Student: A loop proline flanked by two aspartates sits in the site this antibody Fv covers on ribonuclease H from Candidatus Marinimicrobia.

The target sequence is: MKTIYTDGSCKGNPGPGGWAVVMIDDSQTLQKYGGFDPDTTNNRMEISAAIAALKLLDRNESATIFTDSEYVKLGITQWLKNWKMKGWKTANKKSVKNQDLWQALDELNHSGIIWKYVAGHSGNDYNELCDQIAKGMIDAQGLGTDLLK

The starting design is: VH: EVQLQESGPSLVKPSQTLSLTCSVTGDSFFFRAWSWIRKFPGNKLEYMGYINFLGITYYHPSLKSRISITRDTSKNQYYLQLNSVTTEDTATYYCASGVGNVWGAGTTVTVSS VL: DIVLTQSPATLSVTPGDSVSLSCRASQSVLILLHWYQQKSHESPRLLIKYASERLSGIPSRFSGSGSGTDFTLSINSVETEDFGMYFCQQGRGLPFTFGGGTKLEIK

The two are predicted to dock like this:
């Protein structure tokens, strides 16, 4: 079963942002992924990293996915069910913030995914690697980072 | 190395739709944001918009009613469609990565009757 | 829209001269300012990202500085291959915008 770490970062908020995924299989082989968005927010990058992790899995493949984002944690554990029941509208008939990303995540998520949360800056090596990759994606504008090697 | 190449017509009549294709090689197409930028006669550059790895788009407000950027990840291609063109849309069109890290060769499109 | 004003419009120099190109933004863009070179019949080429970070393969005679609203591209000892157009671009706010360009030409 795969273990996956995710992270997002943004320079300015809004501003250029990066996301990272570190995937570890049963053989301890480490795979690194990252992306760049020219204009985004930190929360959008955190959700995007989670979506990228889910997209890297085969359909119905089980995995454990780690995030240090309270926003992603709360969305998955508390907000998604209620948003879906209420047709993705707030009480004032406005769209849910980052609805486009939450809908994409919900479409990919399934009961075989175990979401785990780590405190930011906890000293976890794989979470720190994701932070480095996400920031490196911003610095390289999504091109040519040695951190993916 | 990422390489980008534009393709499409060099001449389009007013009121028609301009359609361009960008073919991307040498990179993971899936993980990138891809953009269209145009250069008018007189060296004025305009950032037209982009599509991110999730298919979410941004469009320049002046173009929002006429522009569409789409992609086909199975072909490593993304596309520009610009409806209802006028002579003011005559420009060299570039595909590019992100804000403009790597650019295609460019394709000159003339809008004229 | 954030307006970028480049000056001078044209800069005529002899190879070996050192030059500075100015880009001024109508509001702060932090360090989210990028510099491009475009030679005749070529696509733009990114030289400097984030105000001061030279891309791999760009000669060390190119350097960038500034933050906020005032930015400079410096070329120490201009070489014959450096003649062409130079554009700045801001990546702070949508729509992303370019300056009008500075033409670097042989005197």
């Amino acid at each position: 079963m795969k273990t996956i770490y995710t992270d997002g970062s943004c320079k300015g908020n809004p501003g250029p942002g990066g996301w990272a995924v570190v995937m570890i299989d049963d053989s301890q082989t480490l795979q690194k992924y990252g992306g760049f968005d020219p204009d985004t927010t930190n929360n959008r990058m955190e959700i995007s990293a989670a979506i990228a992790a889910l997209k890297l899995l085969d359909r119905n493949e089980s995995a454990t996915i780690f995030t240090d984002s309270e926003y992603v944690k709360l969305g998955i554990t508390q907000w998604l069910k209620n948003w879906k029941m209420k047709g993705w509208k707030t009480a004032n008939k406005k769209s849910v913030k980052n609805q486009d990303l939450w809908q994409a995540l919900d479409e990919l998520n399934h009961s075989g995914i175990i979401w785990k949360y780590v405190a930011g800056h906890s000293g976890n090596d794989y979470n720190e690697l994701c932070d480095q990759i996400a920031k490196g994606m911003i610095d390289a504008q999504g091109l040519g980072t040695d951190l993916l090697k | 190395e990422v390489q980008l190449q534009e393709s499409g017509p060099s001449l389009v009549k007013p009121s028609q739709t301009l359609s361009l294709t960008c073919s991307v090689t040498g990179d993971s197409f899936f993980f990138r944001a891809w953009s269209w930028i145009r250069k008018f006669p007189g060296n004025k550059l305009e950032y037209m918009g982009y599509i991110n790895f999730l298919g979410i788009t941004y469009y320049h407000p002046s173009l929002k009613s006429r522009i569409s950027i789409t992609r086909d990840t199975s072909k490593n291609q993304y596309y520009l469609q610009l409806n209802s063109v006028t002579t003011e849309d005559t420009a060299t069109y570039y595909c590019a990565s992100g804000v403009g890290n790597v650019w295609g060769a460019g394709t000159t499109v003339t809008v004229s009757s | 829209d954030i307006v970028l004003t480049q000056s001078p419009a044209t800069l005529s120099v002899t190879p070996g001269d050192s030059v500075s190109l100015s880009c001024r933004a109508s509001q702060s863009v932090l360090i989210l300012l990028h510099w491009y070179q475009q030679k005749s019949h070529e696509s733009p080429r990114l030289l400097i990202k984030y105000a001061s970070e030279r891309l791999s393969g760009i000669p060390s005679r190119f350097s960038g500085s500034g933050s906020g609203t005032d930015f400079t591209l410096s070329i120490n000892s201009v070489e014959t291959e450096d003649f062409g157009m130079y554009f700045c671009q801001q990546g702070r706010g949508l729509p992303f915008t370019f300056g009008g360009g500075t033409k670097l030409e042989i005197k």

Tutor: Every structure and outcome we discuss is a computed prediction, with no experiment behind it. Binder residues are marked VH or VL and numbered sequentially along each chain.

Student: What about VL p.Tyr50Pro? This CDR-L2 tyrosine hydrogen-bonds to the backbone of target Ile138 and lies against Ile138, Asp139 and Gln141.

Tutor: It is predicted to bind far more weakly than the starting design. No reliable complex emerges. Proline lacks the aromatic ring and hydroxyl, and may also distort the loop.

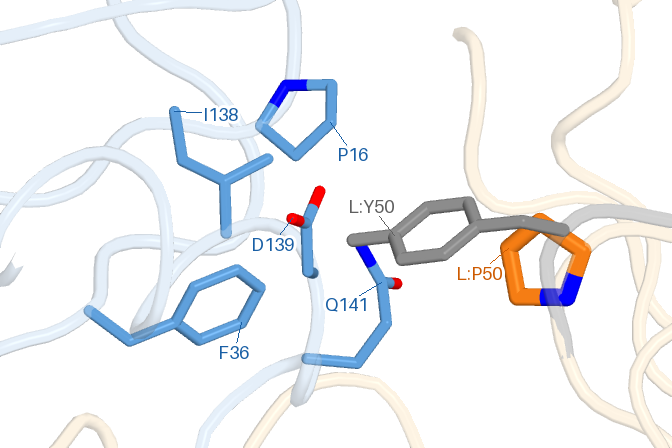
VL p.Tyr50Pro, old side chain gray and new orange, with target residues including Ile138, Asp139 and Gln141 in blue. Dashes in these pictures mark polar contacts in a single prediction; the text counts only contacts that most of the models share.

Student: And VH p.Gly98Tyr, where the CDR-H3 glycine only grazes target Pro38?

Tutor: The modelled interface deteriorates. Tyrosine reaches target Phe36, Pro38 and Gln141, but VH Val99 leaves Pro38, and VL Arg92 loses its hydrogen bond to target Pro14. The bulk probably displaces its neighbors.

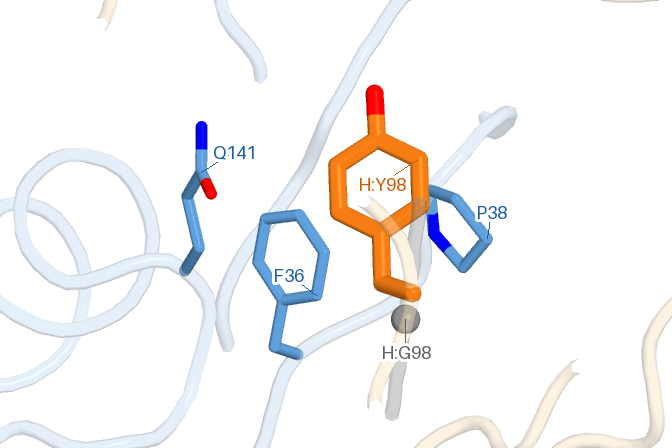
VH p.Gly98Tyr beside target Phe36, Pro38 and Gln141.

Student: VH p.Leu54Phe replaces a CDR-H2 leucine resting on the target's helical Ile51 and Lys55. How does it fare?

Tutor: It is a poorer predicted binder. The ring adds target Ser48 and Leu101, while VH Phe53 loses target Ala52, suggesting that adjacent rings crowd each other.

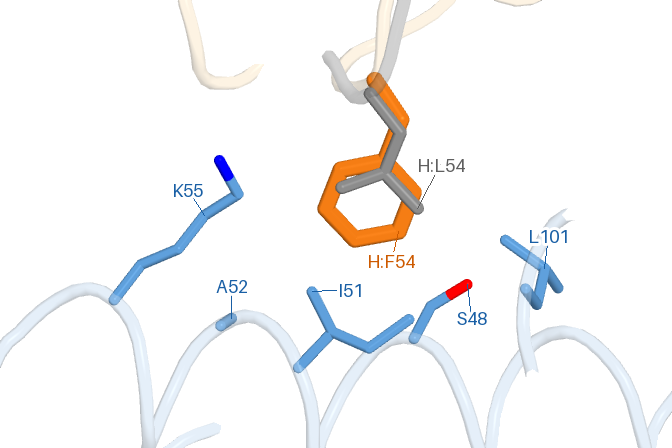
VH p.Leu54Phe among target Ser48, Ile51, Ala52, Lys55 and Leu101.

Student: In CDR-H3, VH Val99 touches target Pro38. What does VH p.Val99Phe do?

Tutor: The calculation strongly disfavors it and finds no dependable placement. There may be no room for a ring there.

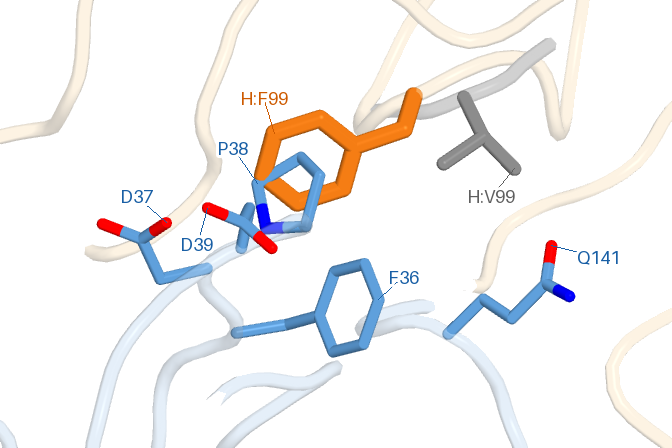
VH p.Val99Phe overlaid on the earlier pose, near target Phe36, Pro38 and Gln141.

Student: VH Tyr50, in CDR-H2, lies against target Pro38 and hydrogen-bonds to Asp37 and the Asp39 backbone. What of VH p.Tyr50Val?

Tutor: Predicted binding weakens. Valine keeps Pro38 but cannot make those bonds, which likely explains the decline. The binder shifts: VH Tyr58 now bonds to target Asp37, while VH Ala33 and Val99 leave Pro38.

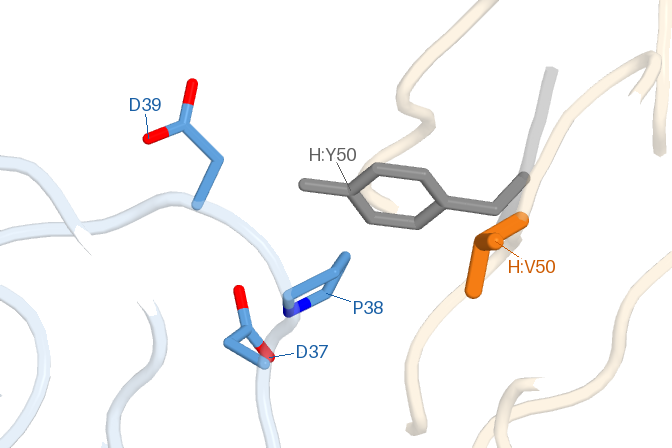
VH p.Tyr50Val with target Asp37, Pro38 and Asp39.

Student: And VH p.Phe53Lys? That CDR-H2 ring nestles against target Trp19, Ser48 and Ala52.

Tutor: This variant is a much poorer predicted binder, with no trustworthy arrangement. Burying a charge in that largely nonpolar patch is probably costly.

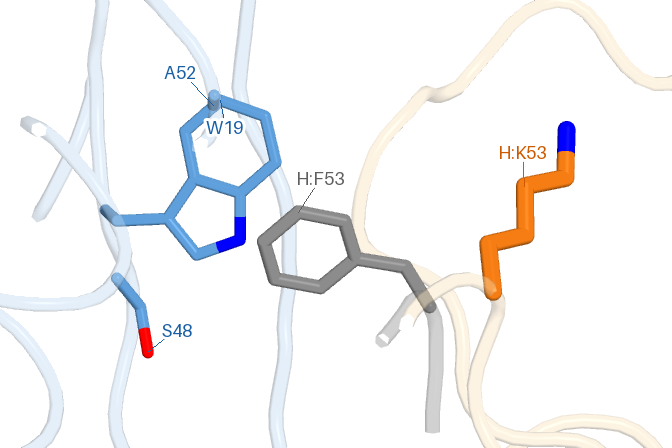
VH p.Phe53Lys overlaid on the earlier pose, near target Trp19, Ser48 and Ala52.

Student: VL p.Phe96Leu changes a CDR-L3 ring touching target Pro38 and Asp39. What follows?

Tutor: The modelled interface deteriorates sharply. Leucine scarcely reaches Pro38, and VL Lys49 loses target Gln141, though VL Leu32 gains target Lys11. Thinner coverage of the proline may matter in this particular design.

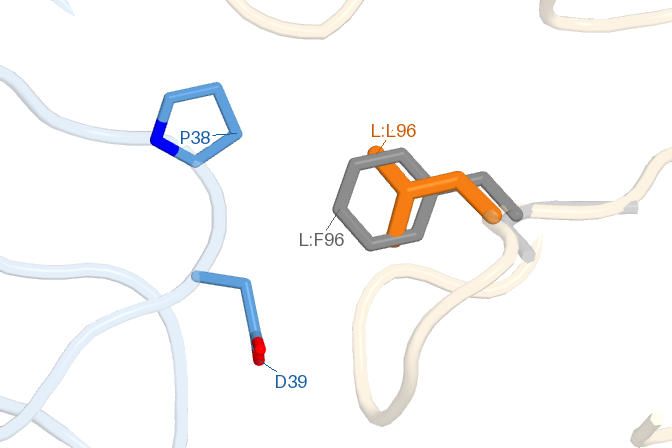
VL p.Phe96Leu beside target Pro38 and Asp39.

Student: What about VL p.Leu32Trp, at the CDR-L1 leucine against target Pro16?

Tutor: Much weaker binding is predicted. Tryptophan spans target Lys11, Gly12 and Pro16, but VL Lys49 loses target Gln141, VL Tyr50 loses Asp139, and VH Asn101 moves its hydrogen bond from Gln141 to the Ala140 backbone. The large ring may unsettle that neighboring patch.

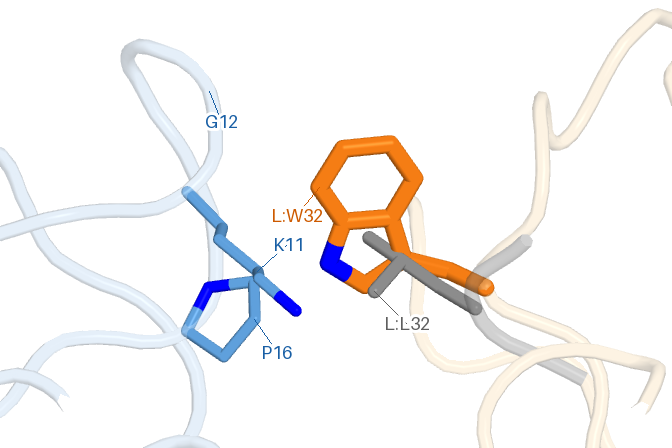
VL p.Leu32Trp with target Lys11, Gly12 and Pro16.

Student: Back at the tyrosine against target Ile138, Asp139 and Gln141, how does VL p.Tyr50Lys do?

Tutor: It is heavily disfavored by the calculation, and its position on the target is uncertain. Lysine could in principle pair with Asp139, but apparently cannot replace the ring.

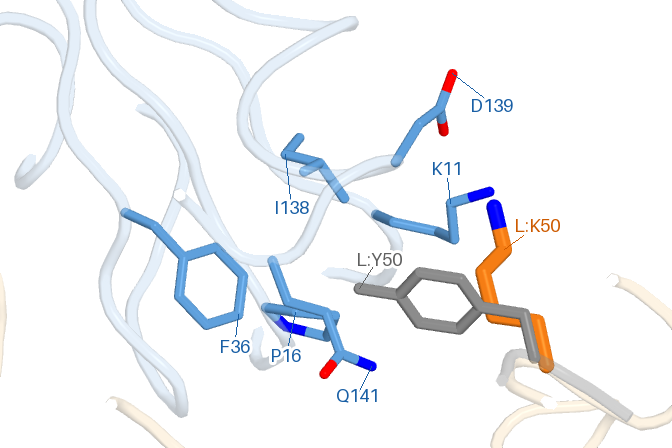
VL p.Tyr50Lys overlaid on the earlier pose, near target Ile138, Asp139 and Gln141.

Student: And VL p.Gly91Ala, where the CDR-L3 glycine just brushes target Pro16 and Pro38?

Tutor: It is predicted to bind more tightly and becomes the incumbent, the design to build on and compare against. Alanine makes no stable target contact. VH Asn101 gains a bond to the target's Ala140 backbone, while VL Lys49 loses Gln141. These contacts don't clearly explain the gain; perhaps alanine stiffens the loop.

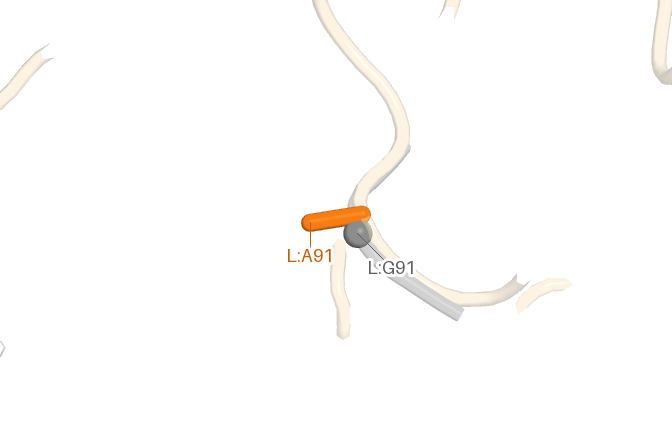
VL p.Gly91Ala, with no target residue near enough to draw.

Student: From there, what does VL p.Tyr50Val do at the tyrosine bonded to target Ile138?

Tutor: Predicted binding falls far below the incumbent's, with no credible complex. Since proline, lysine and valine all fare badly, the site seems to need tyrosine's reach, flat face or hydroxyl.

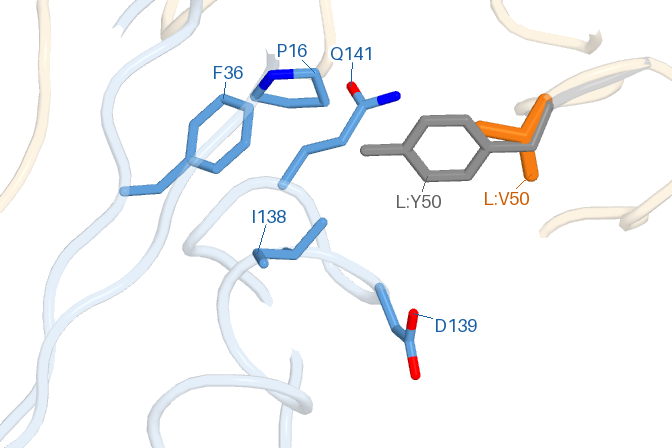
VL p.Tyr50Val overlaid on the earlier pose, near target Ile138, Asp139 and Gln141.

Student: In the incumbent, VL Phe96 touches only target Pro38. What about VL p.Phe96Ile?

Tutor: Predicted binding is essentially unchanged, so phenylalanine stays. Isoleucine hardly touches Pro38, just like leucine, so the contacts don't explain their different outcomes. Either side-chain shape or the presence of VL Ala91 could matter.

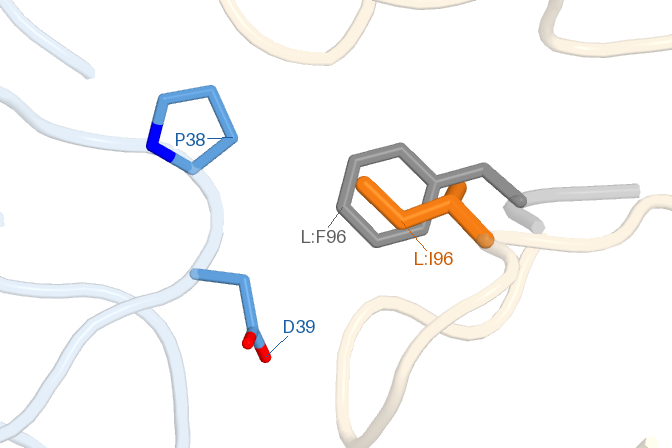
VL p.Phe96Ile beside target Pro38 and Asp39.

Student: And VH p.Tyr50Lys, at the tyrosine bonded to target Asp37 and Asp39?

Tutor: That gives a far poorer predicted binder with no convincing placement. Even between two aspartates, positive charge seems no substitute for a ring that covers Pro38 and positions a hydroxyl.

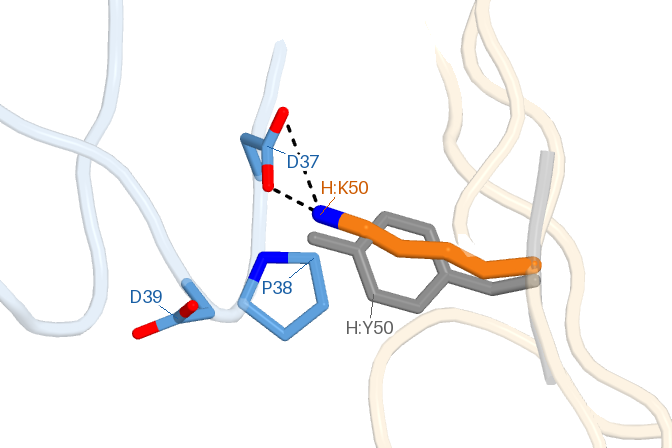
VH p.Tyr50Lys with target Asp37, Pro38 and Asp39.

Student: VH Ala33, in CDR-H1, also meets target Pro38. How does VH p.Ala33Met fare?

Tutor: The modelled interface deteriorates greatly. Methionine still touches Pro38, but VH Tyr50 loses both hydrogen bonds, probably because the longer side chain pushes it aside.

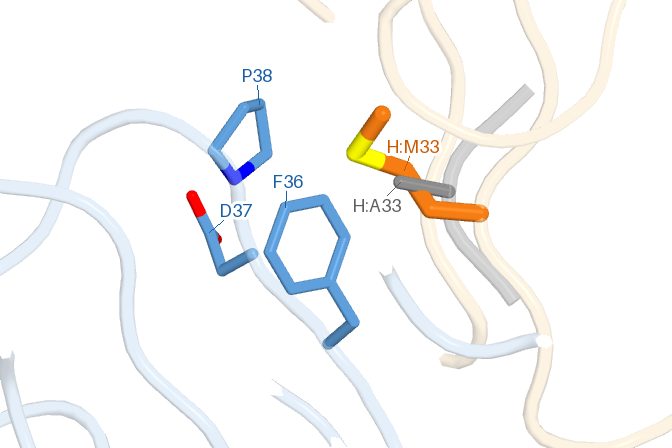
VH p.Ala33Met near target Phe36, Asp37 and Pro38.

Student: What about VL p.Leu94Val, shortening the CDR-L3 residue against target Asp39?

Tutor: The calculation favors it, and the swap joins VL Ala91 in the incumbent. Valine keeps Asp39, and VH Tyr50 now rests against that aspartate too, although VL His34 loses a hydrogen bond to target Gln141. The smaller side chain may let the target loop settle closer.

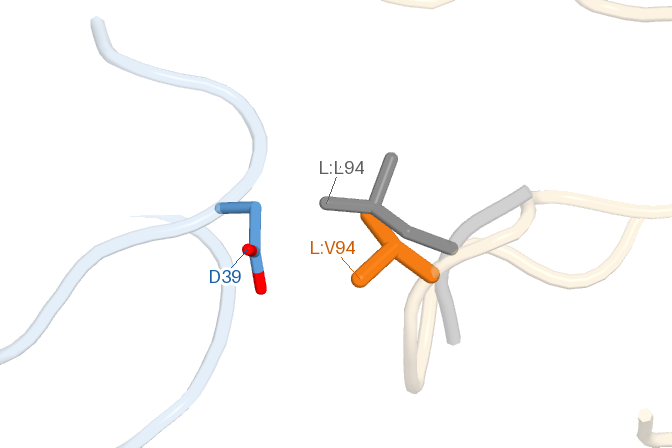
VL p.Leu94Val beside target Asp39.

Student: And VH p.Leu54Ile, at the leucine touching target Ile51 and Lys55?

Tutor: The modelled interface improves, and the swap is kept. Isoleucine meets target Ser48 and Ile51, VH Phe53 picks up Lys55, and VH Phe31 gains Ala52. Branching nearer the backbone may fit this helix without phenylalanine's crowding. One possible cost is that VH Arg71 now lies near target Lys55, both being positive.

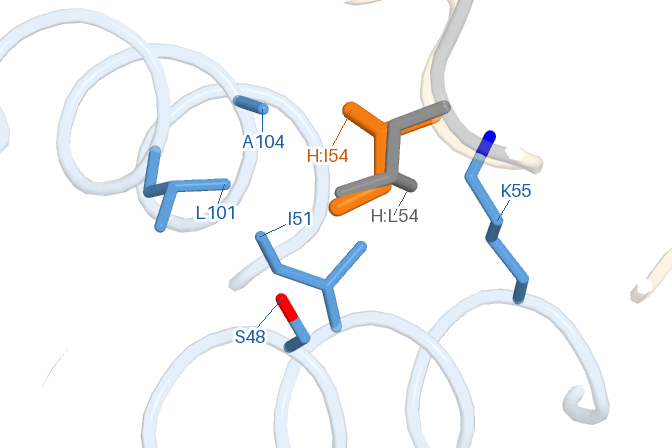
VH p.Leu54Ile near target Ser48, Ile51 and Lys55.

Student: Which design is best overall?

Tutor: The one carrying VH p.Leu54Ile and VL p.Gly91Ala/p.Leu94Val. It is a far better predicted binder than the start, with a confidently modelled interface.

Its sequence is: VH: EVQLQESGPSLVKPSQTLSLTCSVTGDSFFFRAWSWIRKFPGNKLEYMGYINFIGITYYHPSLKSRISITRDTSKNQYYLQLNSVTTEDTATYYCASGVGNVWGAGTTVTVSS VL: DIVLTQSPATLSVTPGDSVSLSCRASQSVLILLHWYQQKSHESPRLLIKYASERLSGIPSRFSGSGSGTDFTLSINSVETEDFGMYFCQQARGVPFTFGGGTKLEIK

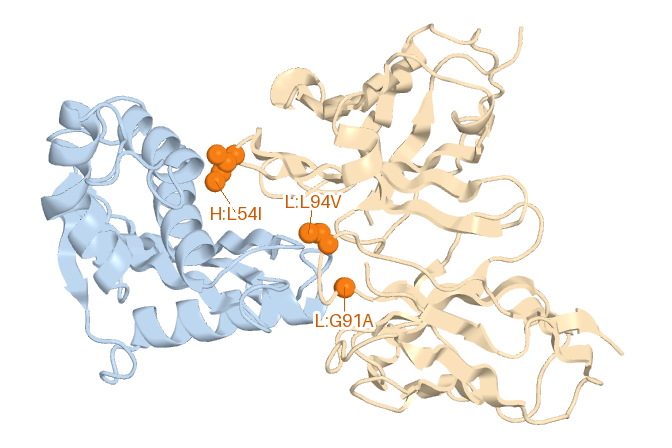
The whole final complex, target pale blue and binder pale orange, with the changed side chains as orange spheres.

Student: So what does this target want from a binder?

Tutor: The predictions favor three aromatic anchors: VH Tyr50 on the target's Asp37–Asp39 loop, VL Tyr50 bonded to the backbone of target Ile138, and VH Phe53 against target Trp19 and the adjacent helix. Around them, they favor compact nonpolar side chains: alanine at VH 33 and VL 91, valine at VH 99 and VL 94, and isoleucine at VH 54. At VL 96, phenylalanine or isoleucine serves, at least alongside VL Ala91, whereas leucine is disfavored in the starting design.

They also disfavor lysine at any anchor, shrinking either tyrosine, and added bulk at VH 33, 54, 98 and 99 or VL 32. A larger side chain can touch more of this target and still give a poorer predicted binder.